# Antibody changes at the surface of an ImmA/IrrE metallo-endopeptidase

The target is an ImmA/IrrE family metallo-endopeptidase from a Clostridiaceae bacterium. The site spans a helical face rich in basic and aromatic side chains and a neighbouring strand and loop.

Target sequence: MYERLLSEAEDNDLEVICQPLKGKIKGLYCDKVIVINSNLPTTAEKTCVLAEELGHYYTSCGNIIDTTDTSNRKQEVKARRWAAKRLVPLKSIISAFKASCRNMCEVAEYIGVTEEFLRQAFETYSHIYGIFKEYGRYVIYFDPPGVFEWRENG

Starting antibody Fv: VH: QVQLLESGGGLVQPGRSLRLSCAASGFIFDDFNMHWVRQPPGKGLEWVSGSEYNGGRTVYADSVKGRFTISRDSAKNSLHLQMNSLRVEDTALYYCAKGDDIGDDDSDFSDVFDIWGQGTMVTVSS VL: AIRMTQSPSSLSASVGDRVTITCRASQSIGSSLNWYQQKPGKAPNLLIYAASSLQSGVPSRFSGSGSGTDFTLTISSLQPEDFATYYCQQTRRQPNTFGGGTKVEIK

Antibody residues carry H: or L: for the heavy or light chain and are numbered sequentially along each; target residues have no prefix. All structures, and all judgments of whether binding improves, weakens or holds, are computed rather than measured. Each design is made from, and compared with, the parent, the best design so far.

## Design 1

H:Y53->W + H:D101->L + L:Y49->N is far inferior by the score. In the parent, H:Y53 in CDR-H2 rests on K85, H:D101 in CDR-H3 grazes it, and framework residue L:Y49 lies against Y135 while hydrogen-bonding to the G136 backbone. The variant has no reliable pose, leaving the cause open.

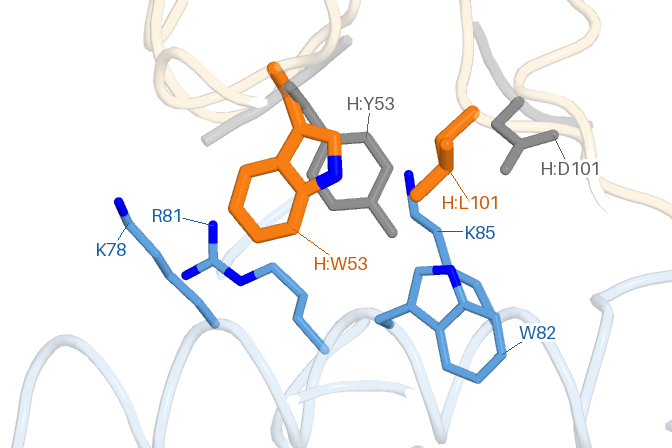
H:Y53->W + H:D101->L laid onto the parent's pose near R81, W82 and K85, with old side chains gray, new ones orange and target residues blue. In every panel, a dashed line is a polar contact in that particular model; the description keeps to bonds found in a majority of the models.

## Design 2

With H:D106->E + L:Y49->D, the design falls far below the parent, and again cannot be placed confidently. Glutamate retains the charge with which H:D106 in CDR-H3 pairs with R4, whereas L:D49 gives up the ring against Y135. Losing that ring is a plausible but unproven cause.

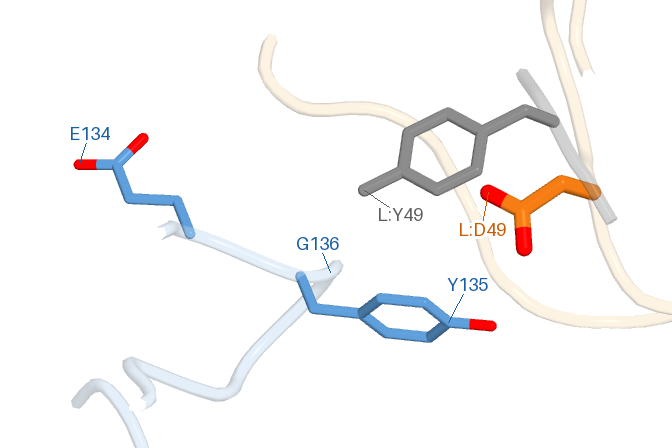
L:Y49->D beside E134, Y135 and G136.

## Design 3

H:D31->L + H:F32->L + H:D106->N also proves far inferior. It removes the acids that pair with R81 and R4, along with the CDR-H1 ring that covers I128 and Y129. No dependable pose shows which loss matters.

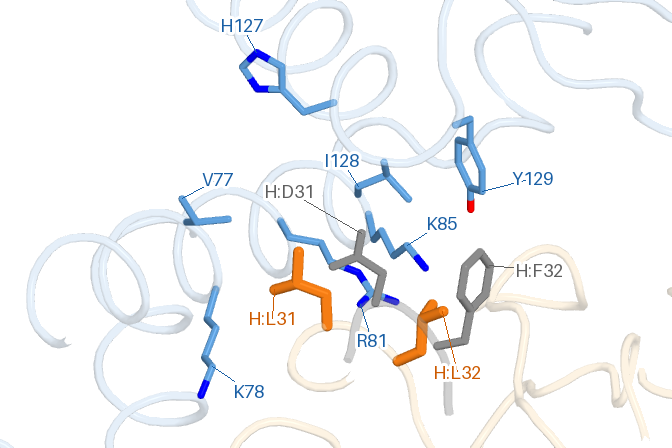
H:D31->L + H:F32->L near R81, K85, I128 and Y129.

## Design 4

The score puts H:Y53->E + H:D101->W + H:D106->Q far behind. An acid replaces the ring on K85, a bulky indole replaces the nearby aspartate, and the charge facing R4 disappears. The pose is too uncertain to explain the result, and the starting antibody remains the parent.

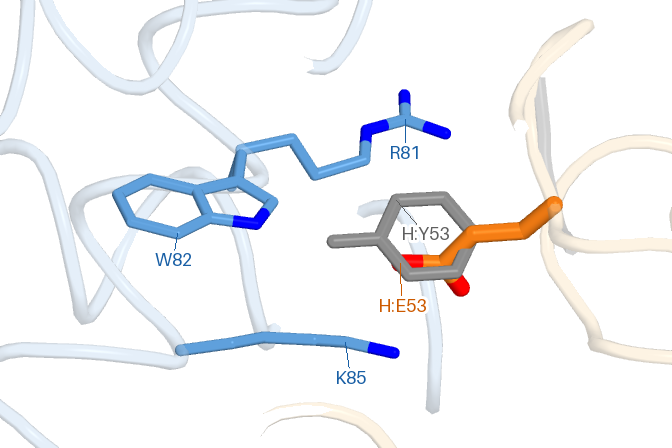
H:Y53->E laid onto the parent's pose beside R81, W82 and K85.

## Design 5

H:N54->A + L:S53->F is superior by the score and becomes the parent. Alanine keeps the CDR-H2 contact with K78. In CDR-L2, phenylalanine lies against Y135 and G136, which serine hardly reaches. The unchanged H:D101 also gains a salt bridge to K85, packing on L90 and a hydrogen bond to Y129. Fuller coverage may explain the gain, though neither change is tested alone.

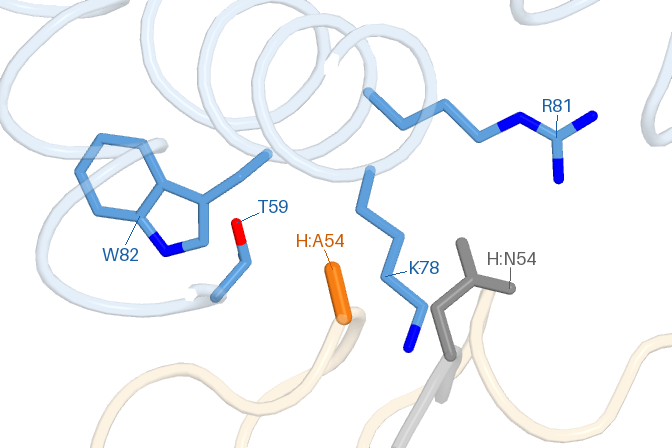
H:N54->A near T59, K78, R81 and W82.

## Design 6

On its own, H:Y53->F is inferior. The ring still meets W82 and K85, but without its hydroxyl it loses the hydrogen bonds to the W82 and R86 backbone. H:D101 also loses hold of K85 and L90. In this parent the hydroxyl appears to steady the interface, and a new salt bridge from H:R57 to E8 does not compensate.

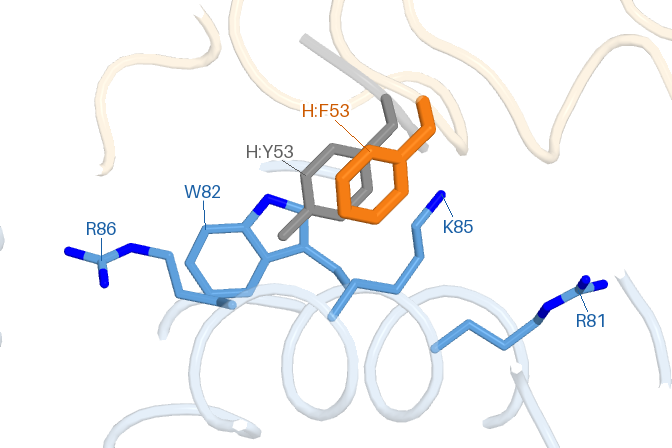
H:Y53->F beside R81, W82, K85 and R86.

## Design 7

H:G55->P + L:Y49->P comes out inferior too. H:P55 in CDR-H2 presses on Y58, which glycine only brushes, but L:P49 abandons Y135 and G136. The pose moves, breaking hydrogen bonds to W82 and the salt bridge from H:D101 to K85. Either proline could be responsible, since both restrict the backbone.

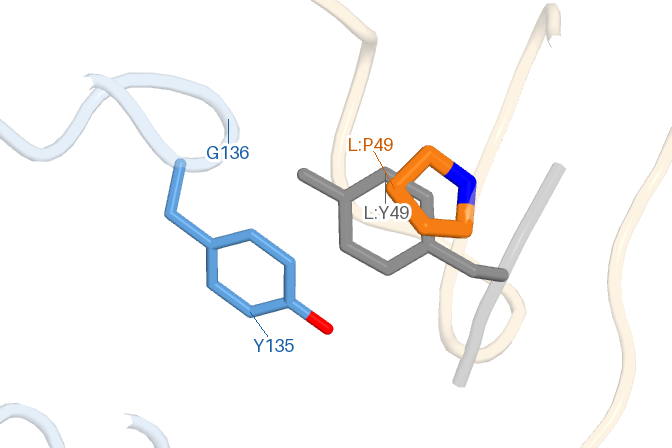
L:Y49->P beside Y135 and G136.

## Design 8

By the score, H:R57->Y + H:D101->L is inferior. Tyrosine removes a CDR-H2 positive charge close to R86, keeps contact with Y58 and adds E8. Leucine, however, only skims K85, L90 and Y129, where aspartate packs and makes polar bonds. That loss may outweigh new salt bridges from H:D31 to K85 and H:E52 to R86.

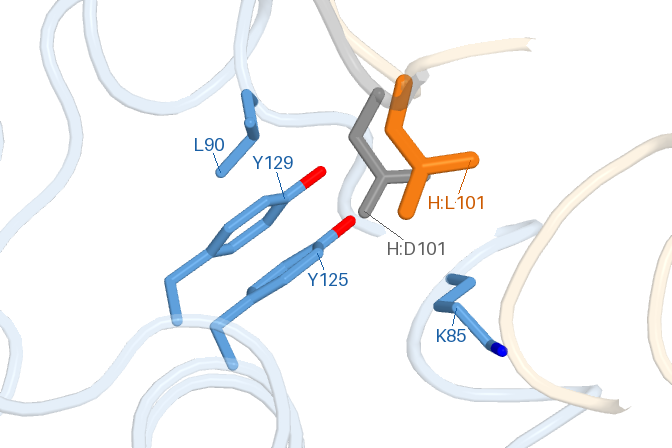
H:D101->L among K85, L90, Y125 and Y129.

## Design 9

The single change H:D101->G yields an inferior design. Glycine makes no lasting contact, and its CDR-H3 neighbours let go as well: H:D100 of Y129, H:I102 of Y135 and H:D104 of K91. Aspartate thus seems to both engage the target and organize the loop. Design 5 remains the parent.

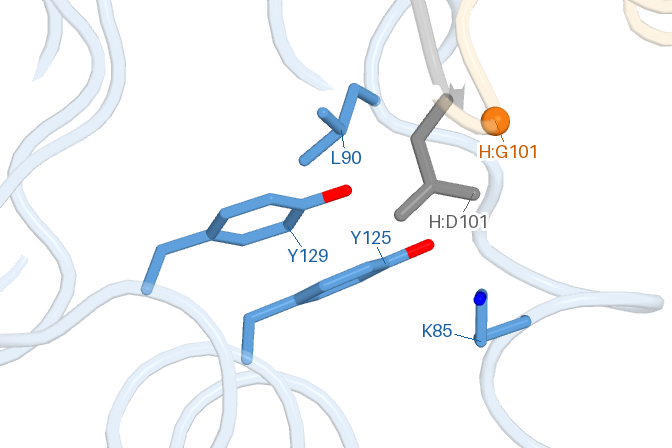
H:D101->G among K85, L90, Y125 and Y129.

## Design 10

H:Y53->F + H:G56->S + H:D104->G is superior, and all three changes carry forward. H:F53 again keeps its packing without the hydroxyl's bonds. H:S56 in CDR-H2 packs against Y58 and W82 and hydrogen-bonds to W82, where glycine merely brushes Y58. H:G104 surrenders the K91 salt bridge.

The pose shifts: H:D101 now packs and hydrogen-bonds with Y135, and H:I102 pairs backbone to backbone with G136. Because H:Y53->F alone is inferior, the gain presumably depends on one or both of its companions.

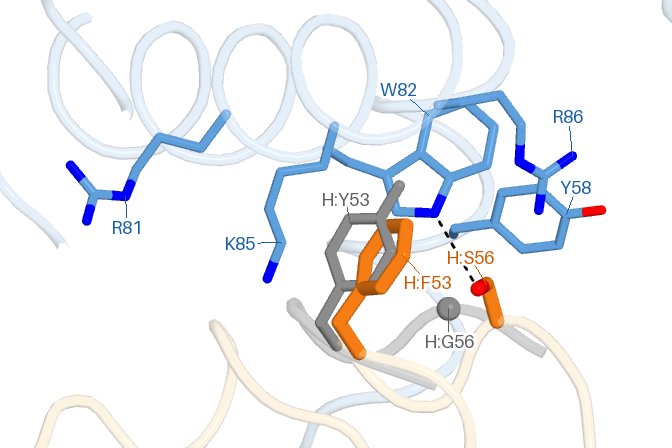
H:Y53->F + H:G56->S near Y58, W82, K85 and R86.

## Design 11

H:F53->Q + H:D100->N + L:F53->Y lands far below the new parent. Glutamine adds hydrogen bonds to K85 and the W82 backbone, but asparagine reduces the K133 salt bridge to a hydrogen bond. L:Y53 sits only loosely on G136 and R137, where phenylalanine packs, and H:F32 leaves Y129. The added bonds apparently cannot offset these losses.

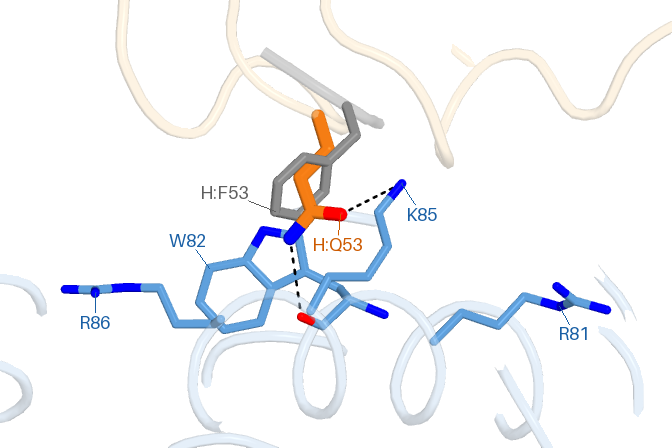
H:F53->Q beside R81, W82, K85 and R86.

## Design 12

H:D31->F is superior by the score and gives the next parent. Aspartate pairs with R81 and touches I128; phenylalanine spreads across R81, K85, Y125, I128 and Y129, retaining the backbone hydrogen bond to K85. H:I28 gains I128, and H:D100 hydrogen-bonds to Y129 again. The aromatic residues and the long aliphatic stems of arginine and lysine seem to offer a ring more than the salt bridge is worth.

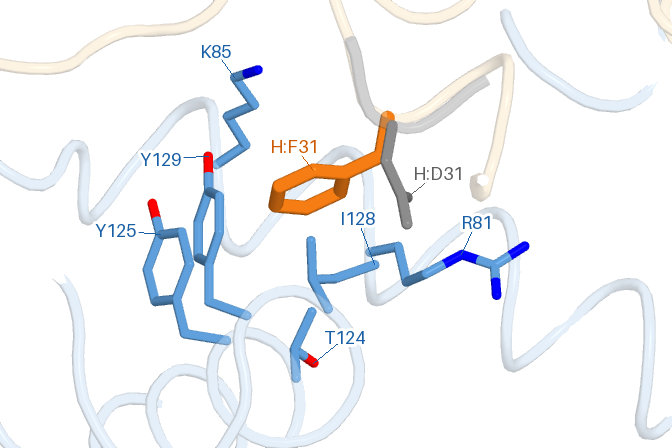
H:D31->F among R81, K85, Y125, I128 and Y129.

## Design 13

A far inferior design results from H:F31->D + H:F32->Y + H:F53->Q. The R81 salt bridge returns at the expense of the broad ring contact, and H:Y32 only grazes I128 and Y129. H:Q53 again bonds to the W82 backbone. The reversion probably accounts for part of the drop, given design 12; the other two changes cannot be separated.

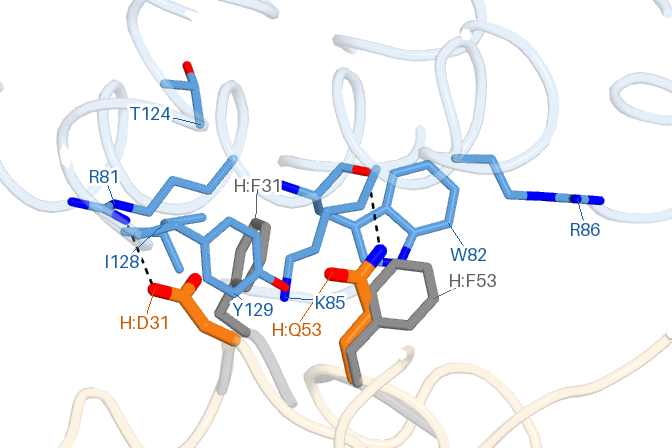
H:F31->D + H:F53->Q near R81, W82, K85, I128 and Y129.

## Design 14

H:A54->P + H:D100->W is far inferior by the score. Proline, like alanine, hardly meets Y58 and T59. Tryptophan keeps a hydrogen bond to Y129 and packs on K133 and Y135, but cannot form the salt bridge. The pose moves and H:S56 loses Y58 and W82, so the cost may lie in either loop.

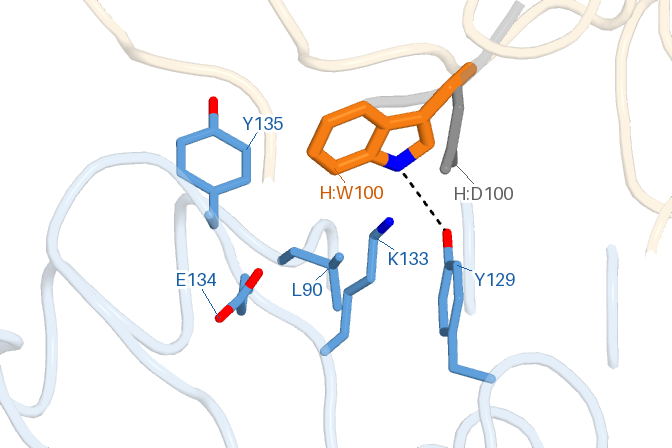
H:D100->W near Y129, K133 and Y135.

## Design 15

H:D100->Y alone leaves the design far inferior, with no trustworthy pose. The parent's aspartate bridges Y129 and K133. Asparagine and tryptophan here also occur in far inferior designs, which suggests that this spot needs a compact acid.

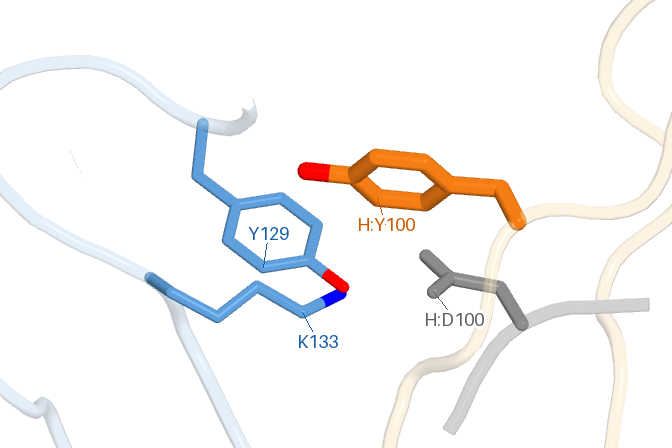
H:D100->Y beside Y129 and K133.

## Design 16

H:F32->D is inferior to the parent. Aspartate gains a salt bridge to K85 but gives up the packing on I128 and Y129, while H:I28 loses I128 and H:D100 its bond to Y129. As at H:31, nonpolar coverage appears more valuable than an ion pair.

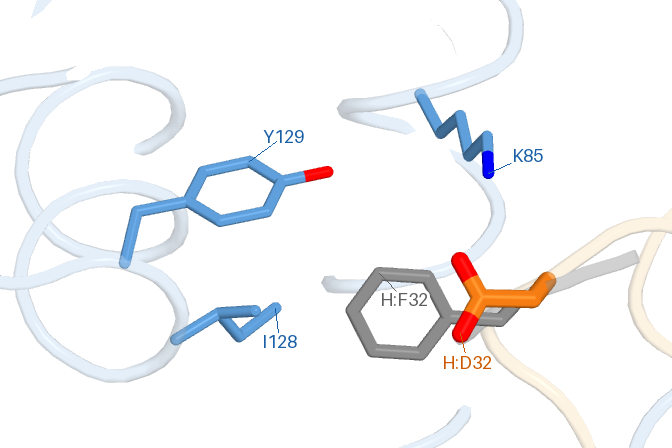
H:F32->D beside K85, I128 and Y129.

## What the predictions favor

Design 12 is the best overall, far superior to the start by the score and with a confidently modelled interface. It carries H:D31->F + H:Y53->F + H:N54->A + H:G56->S + H:D104->G + L:S53->F.

Final sequence: VH: QVQLLESGGGLVQPGRSLRLSCAASGFIFDFFNMHWVRQPPGKGLEWVSGSEFAGSRTVYADSVKGRFTISRDSAKNSLHLQMNSLRVEDTALYYCAKGDDIGGDDSDFSDVFDIWGQGTMVTVSS VL: AIRMTQSPSSLSASVGDRVTITCRASQSIGSSLNWYQQKPGKAPNLLIYAASFLQSGVPSRFSGSGSGTDFTLTISSLQPEDFATYYCQQTRRQPNTFGGGTKVEIK

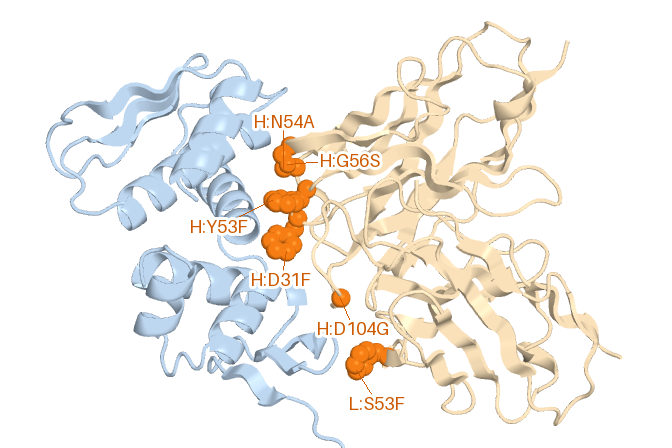
The final complex, with the target pale blue, the antibody pale orange and side chains that differ from the start as orange spheres.

On the helical face, the predictions favor phenylalanines at H:31 and H:32 covering I128 and Y129, supported by H:I28. H:F53 lies across W82, K85 and R86, and the small polar H:S56 bonds to W82, although these two succeed only within a combination. Toward the strand, they favor aspartate at H:100 for K133 and Y129, and at H:101, which finishes against Y135. The H:I102 backbone and the L:F53 ring hold the loop at G136.

Avoid placing acids at H:31 or H:32 simply because the site is basic, and avoid stripping the acids from H:100 and H:101. Replacing L:Y49, introducing proline into CDR-H2 and putting glutamine at H:53 also merit caution, though each is seen only alongside other changes.